# Designing an antibody Fv against a TACK group RNA-binding protein

The target is an RNA-binding protein from the TACK group, possibly a single domain of it: MFYVAPVEVLETVKVVAVTSQGCIAETLDGHAVNIGSCDAEPGDFISALVDQKVKERAELMNPTN

The starting Fv, with each chain numbered sequentially: VH: DVQLQESGPGLVKPSQSLSLTCTVTGYSITRSSVWNWIRQFPGNELEWMGYIYYNGNTNYNPSLKSRISITRDTSKNQFFLQLNPVTTEDTATYYCARNSHDNGAFAYWGQGTLVTVSA VL: DIKMTQSPSLMSASPGEKVTMTCSASSSIKEVYWYQQKPRSSPKPWIYLTSNLASGVPARFSGSGSGTSYSLTISSMEAEDAATYYCQQDYGGLFTFGAGTKLEIK

Every structure and outcome here reflects a computed view of the interface, not a laboratory measurement.

## Heavy-chain Y to T at position 54

In CDR-H2, heavy-chain Y54 rests against target S37 and hydrogen-bonds to its backbone. The variant with T here is dropped, as it is predicted to bind worse than the starting design. It has no reliable modelled placement on the target, so the cause is uncertain; threonine may be too short to stand in for the ring.

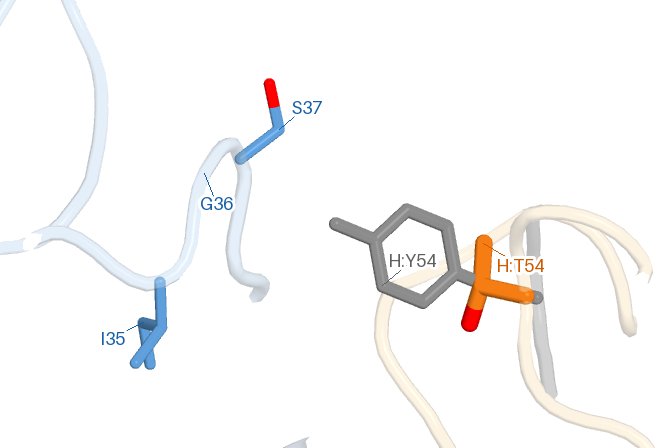
Heavy-chain Y to T at position 54 beside target I35, G36 and S37, with the old side chain gray, the new one orange and target residues blue. Only one of the repeated predictions is pictured each time, with dashes for its possible hydrogen bonds; a bond that most other predictions lack is treated as absent in the text.

## Heavy-chain R to Y at position 31 and N to L at position 103

Heavy-chain R31 in CDR-H1 forms a salt bridge with target D39 and a backbone hydrogen bond to S37. Heavy-chain N103 in CDR-H3 pairs backbone to backbone with target F45.

Predicted affinity is similar to that of the running best, still the starting design, and neither mutation is kept. Y31 trades the salt bridge for packing against D39, while heavy-chain S32 gains contact with target C38 and heavy-chain N99 a hydrogen bond to target S47. Both backbone bonds survive, which may explain the tolerance.

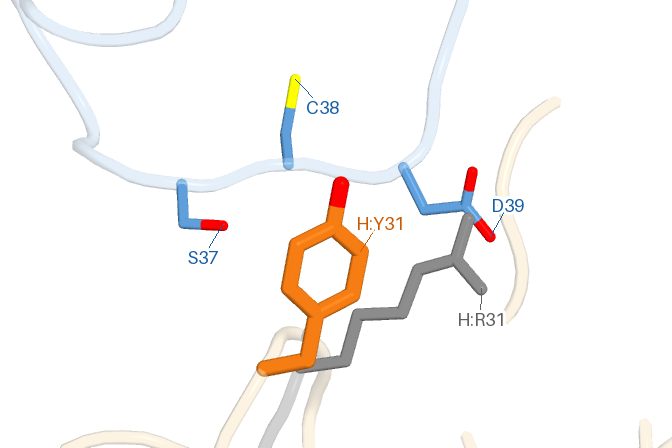
Heavy-chain R to Y at position 31, with target S37, C38 and D39.

## Heavy-chain D to T at position 102

Heavy-chain D102 in CDR-H3 lies against target D44 and shares a backbone hydrogen bond with F45. Put simply, T here is predicted to make the binder stick far more tightly, and this variant becomes the running best.

T102 makes the same contacts, so they do not explain the gain. Removing a negative charge beside D44 probably relieves repulsion, and threonine's branched side chain also suits an extended backbone.

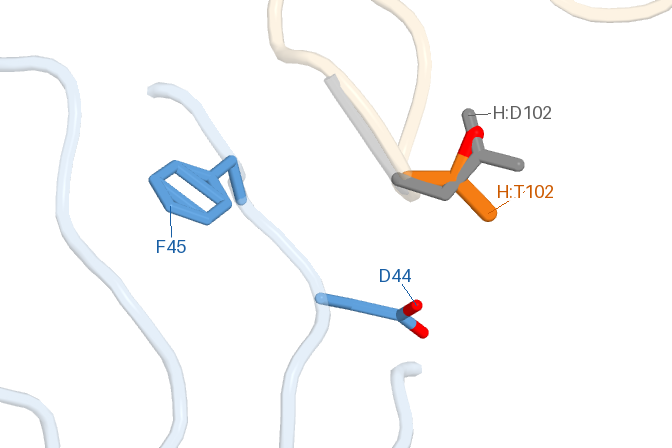
Heavy-chain D to T at position 102, with target D44 and F45.

## Heavy-chain S to F at position 32 and N to T at position 57

Heavy-chain S32 in CDR-H1 only grazes target S37, C38 and D39. Heavy-chain N57 in CDR-H2 hydrogen-bonds to target E8 and leans on L49.

The binder bearing both mutations outperforms the running best in the prediction, and both are carried forward. F32 nestles against target S37, C38, I46 and A48. T57 keeps L49 but gives up E8, and heavy-chain Y54 loses its hold on S37. Filling a largely nonpolar patch with a ring plausibly outweighs these losses, though neither mutation is tested alone.

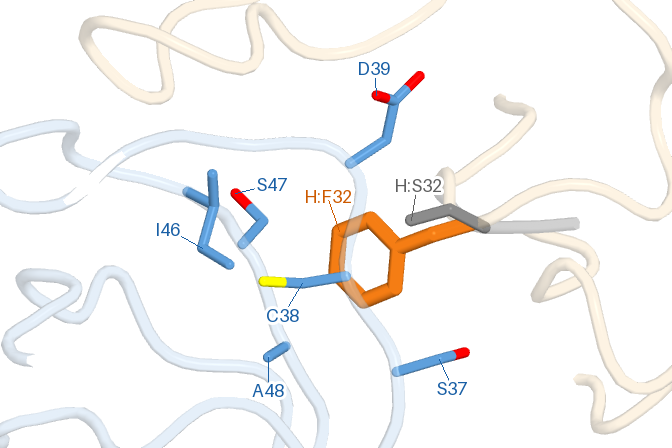
Heavy-chain S to F at position 32, with target S37, C38, D39, I46, S47 and A48.

## Heavy-chain Y to R at position 51 and light-chain G to S at position 92

Heavy-chain Y51 in CDR-H2 packs against target L10, while light-chain G92 in CDR-L3 brushes V9. The predicted binding call for the pair is a large loss, and both are discarded. No dependable complex emerges. A charged arginine would be a poor partner for leucine, but the serine may also contribute.

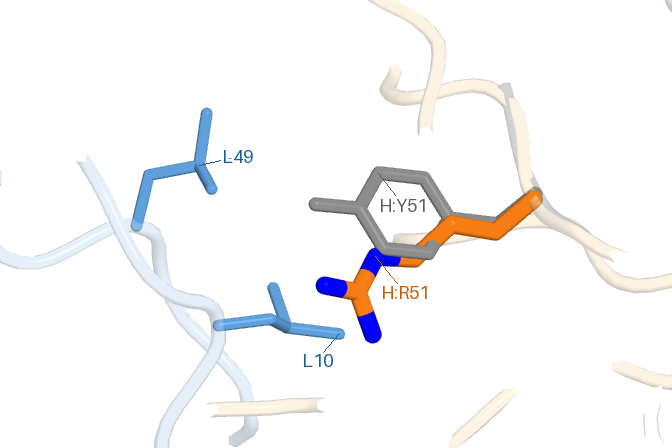
Heavy-chain Y to R at position 51, laid onto the earlier design's pose, with target L10 and L49.

## Heavy-chain R to F at position 31 and light-chain Y to F at position 33

Heavy-chain R31 still forms its salt bridge with target D39, and light-chain Y33 in CDR-L1 hydrogen-bonds to target T12. This variant brings no predicted gain or loss, so the running best stands.

F31 makes no lasting target contact and F33 only skims T12, while heavy-chain H101 settles against D39. Neither polar interaction appears essential, although the new contact could offset their loss.

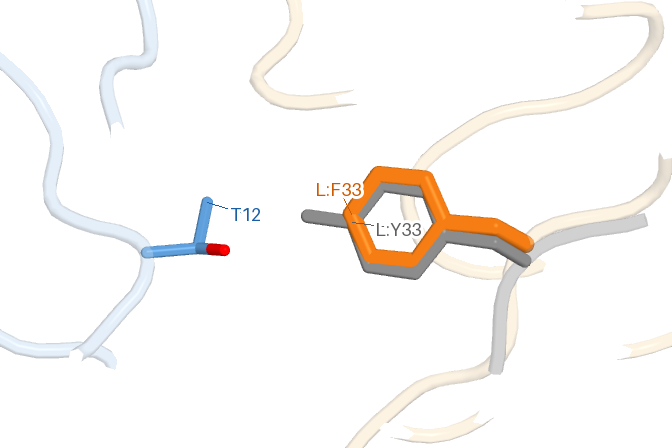
Light-chain Y to F at position 33, with target T12.

## Heavy-chain S to Q at position 100 and H to V at position 101

In CDR-H3, heavy-chain S100 lightly touches target F45 and I46. Heavy-chain H101 hydrogen-bonds to the backbone of target D39 and rests on I46.

Predicted affinity is far lower than that of the running best, and the variant is set aside. Q100 grazes F45, and V101 contacts A40 in place of histidine's partners. Heavy-chain T102 loses D44 and F45, and heavy-chain Y27 loses packing with D39. New contacts from heavy-chain F32 to D39 and Y54 to S37 do not compensate. Either mutation could be unsettling the loop's backbone pairing.

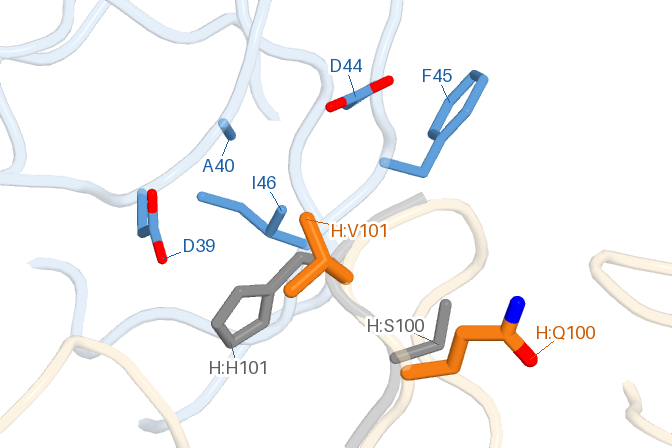
Heavy-chain H to V at position 101 and S to Q at position 100, with target D39, A40, D44, F45 and I46.

## Heavy-chain Y to F at position 27 and light-chain F to I at position 95

Heavy-chain Y27 in CDR-H1 lies against target D39 and hydrogen-bonds to it. Light-chain F95 in CDR-L3 covers target L10. Together, the mutations are predicted to make the binder stick less tightly, and neither is retained.

Lacking the hydroxyl, F27 hardly meets D39, and the smaller I95 has no steady target contact. Heavy-chain H101 gains packing with D39, but T102 loses it with D44. The cost could come from either site.

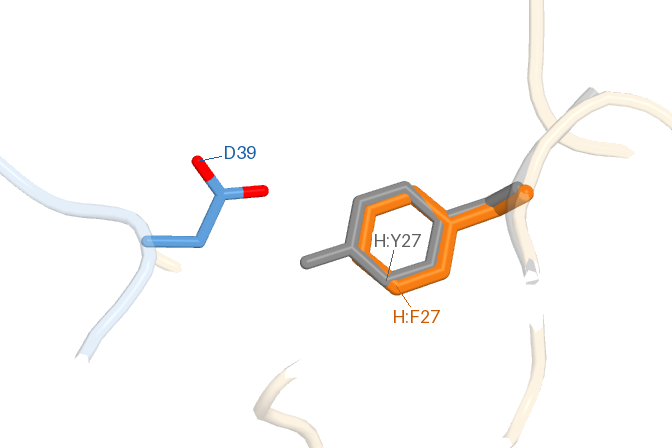
Heavy-chain Y to F at position 27, with target D39.

## Light-chain K to S at position 30

Light-chain K30 in CDR-L1 makes glancing contact with target D29. The binder bearing S here performs like the running best in the prediction, so lysine stays. S30 just brushes target L28, and the exchange suggests that the positive charge contributes little at this edge.

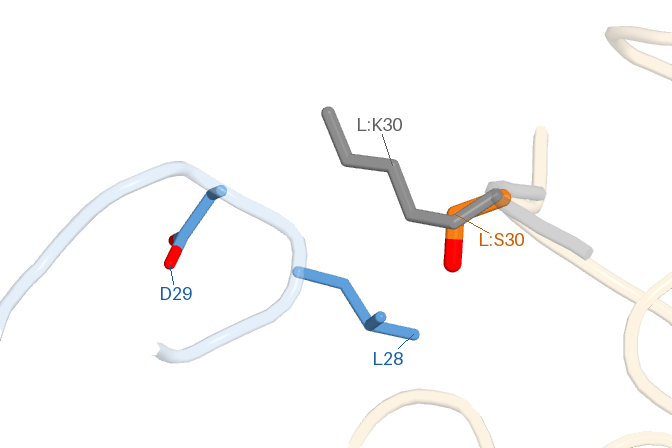
Light-chain K to S at position 30, with target L28 and D29.

## Heavy-chain Y to M at position 54 and light-chain G to D at position 92

Heavy-chain Y54 now only grazes target S37, as light-chain G92 does target V9. The predicted binding call is a loss, and the pair is dropped.

Both replacements keep those faint contacts, while heavy-chain N99 loses its packing against target S47. The contacts offer little explanation. Tyrosine may help shape CDR-H2, consistent with the earlier threonine result, or aspartate may sit poorly beside nonpolar V9.

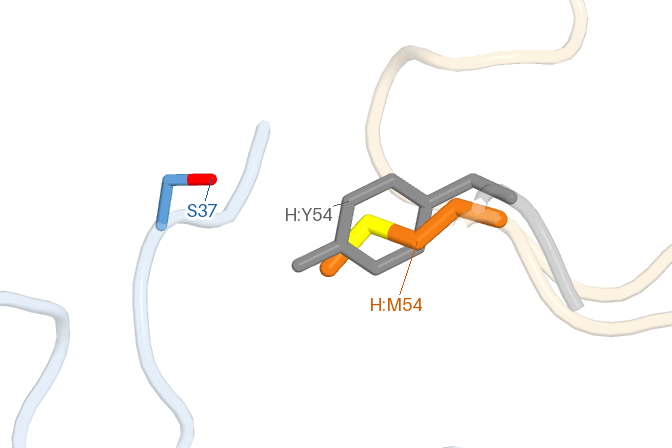
Heavy-chain Y to M at position 54, with target S37.

## Heavy-chain V to N at position 34 and G to Y at position 104

Heavy-chain V34 in CDR-H1 fits against target L10 and S47. Heavy-chain G104 in CDR-H3 hydrogen-bonds backbone to backbone with target F45.

This variant is discarded, with far worse predicted binding. Its position on the target is unresolved. Asparagine brings a polar amide to a leucine contact, and tyrosine may crowd the close backbone approach that glycine allows; either could suffice.

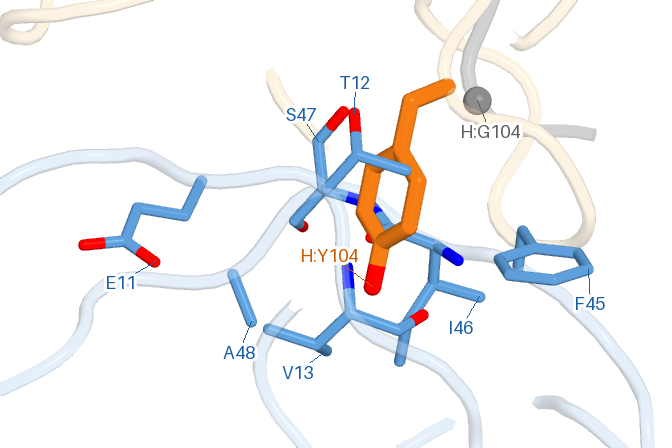
Heavy-chain G to Y at position 104, laid onto the earlier design's pose, with target E11, T12, V13, F45, I46, S47 and A48.

## Heavy-chain H to Y at position 101

Heavy-chain H101 links the backbone of target D39, by a hydrogen bond, with packing against I46. With Y here, predicted affinity is far lower, and the running best keeps histidine.

Y101 lies against both D39 and I46 but lacks the hydrogen bond. The valine variant also loses that bond, suggesting that histidine's precisely placed ring nitrogen matters more than bulk.

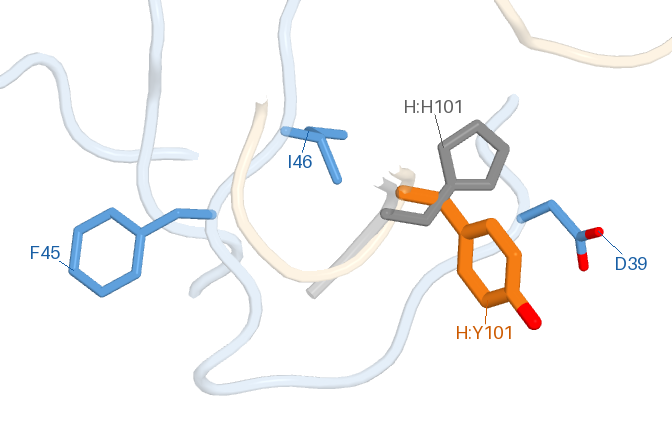
Heavy-chain H to Y at position 101, with target D39, F45 and I46.

## Heavy-chain Y to D at position 53 and light-chain L to T at position 49

Heavy-chain Y53 in CDR-H2 spans target L10, A48 and L49 and hydrogen-bonds to the backbone of the last. In CDR-L2, light-chain L49 contacts target T12 and F45.

The pair is predicted to make the binder stick far less tightly and is not kept. No trustworthy binding arrangement results. Both mutations put smaller, more polar groups against a largely hydrophobic surface, a likely cost that cannot be divided between them.

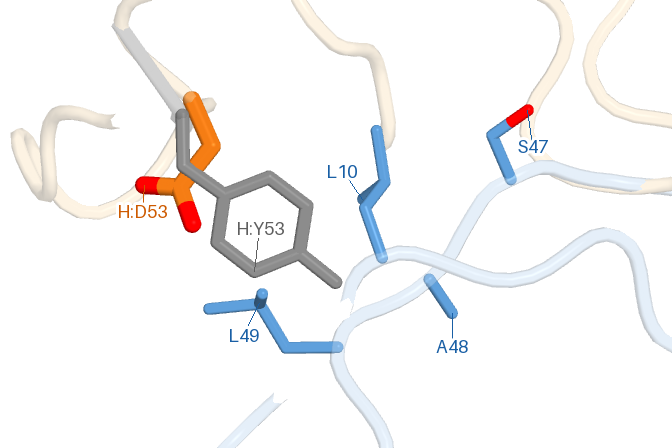
Heavy-chain Y to D at position 53, laid onto the earlier design's pose, with target L10, S47, A48 and L49.

## Heavy-chain V to T at position 34 and Y to V at position 51

Heavy-chain V34 and Y51 both press on target L10, with V34 also reaching S47. The binder bearing both mutations falls far below the running best in the prediction and is dropped.

The complex cannot be modelled with confidence. Threonine preserves valine's shape but adds a hydroxyl, while V51 is much shorter than tyrosine, so L10 may lose its nonpolar cover through either change.

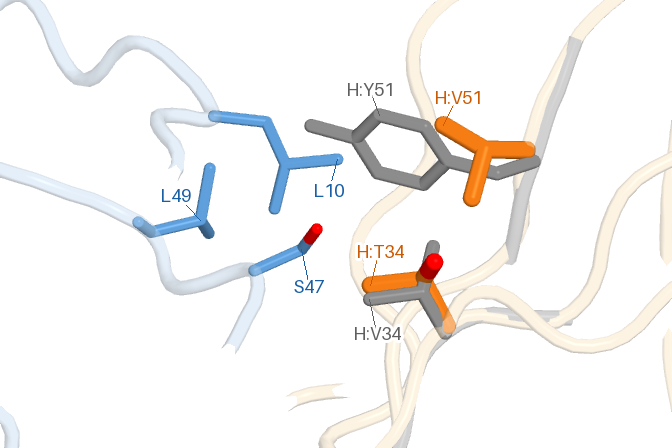
Heavy-chain V to T at position 34 and Y to V at position 51, laid onto the earlier design's pose, with target L10, S47 and L49.

## Light-chain Y to W at position 33 and D to T at position 90

Light-chain Y33 in CDR-L1 and D90 in CDR-L3 each hydrogen-bond to target T12. The predicted binding call is a gain, and the variant becomes the running best.

W33 packs against T12, T90 only brushes it, and light-chain K30 now rests on target L28. A broader ring may more than replace the hydrogen bonds, or removing a charge may help against this acidic target. Neither mutation is isolated.

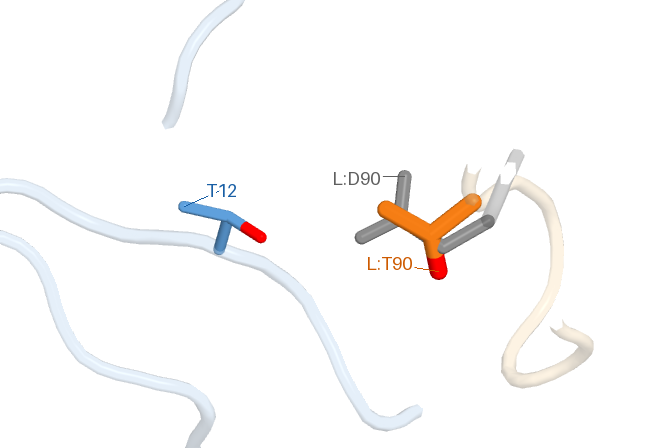
Light-chain D to T at position 90, with target T12.

## Heavy-chain Y to I at position 51

Heavy-chain Y51 still lies against target L10. The variant with I here is dropped, being predicted to bind far worse, and it finds no convincing placement. This lone mutation shows that hydrophobicity is not enough. Taken with the arginine and valine variants, it suggests a need for tyrosine's reach and flat shape.

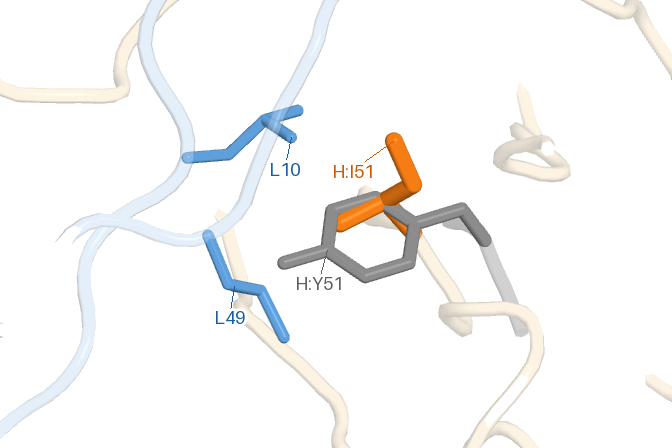
Heavy-chain Y to I at position 51, laid onto the earlier design's pose, with target L10 and L49.

## The resulting design and the target's preferences

The best design carries heavy-chain S to F at position 32, N to T at position 57 and D to T at position 102, plus light-chain Y to W at position 33 and D to T at position 90. It is predicted to bind far better than the start, with a confidently modelled interface.

Its sequence: VH: DVQLQESGPGLVKPSQSLSLTCTVTGYSITRFSVWNWIRQFPGNELEWMGYIYYNGTTNYNPSLKSRISITRDTSKNQFFLQLNPVTTEDTATYYCARNSHTNGAFAYWGQGTLVTVSA VL: DIKMTQSPSLMSASPGEKVTMTCSASSSIKEVWWYQQKPRSSPKPWIYLTSNLASGVPARFSGSGSGTSYSLTISSMEAEDAATYYCQQTYGGLFTFGAGTKLEIK

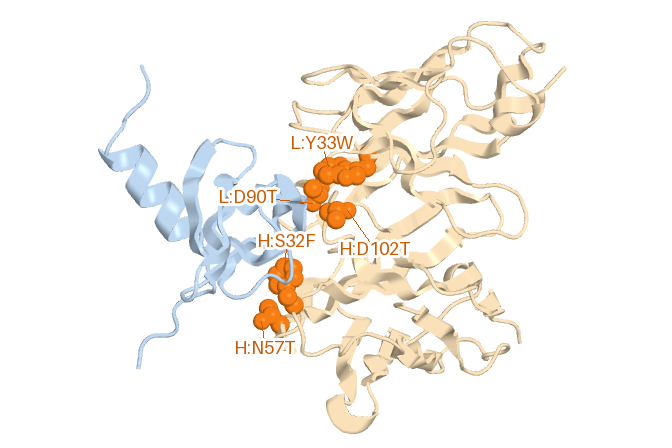
The whole final complex, with the target pale blue, the binder pale orange and side chains that differ from the start as orange spheres.

The predictions favor nonpolar cover over the target's strands. Heavy-chain V34, Y51 and Y53 and light-chain F95 surround target L10, and heavy-chain F32 fills the patch by C38, I46 and A48. On the light chain, L49 meets target F45 and W33 covers T12, where hydrogen bonds appear replaceable.

They also favor backbone pairing of heavy-chain positions 102 to 104 with target F45, with neutral threonine at 102 beside D44. Target D39 is best served by heavy-chain H101 bonding to its backbone, probably helped by Y27, whereas the salt bridge from R31 seems optional.

The changes to avoid, by these predictions, are an acidic side chain beside target D44, replacement of heavy-chain Y51 or H101, and threonine at heavy-chain position 54. Smaller or more polar residues around target L10 and bulk at heavy-chain position 104 also look unfavorable, though that evidence comes mostly from paired mutations.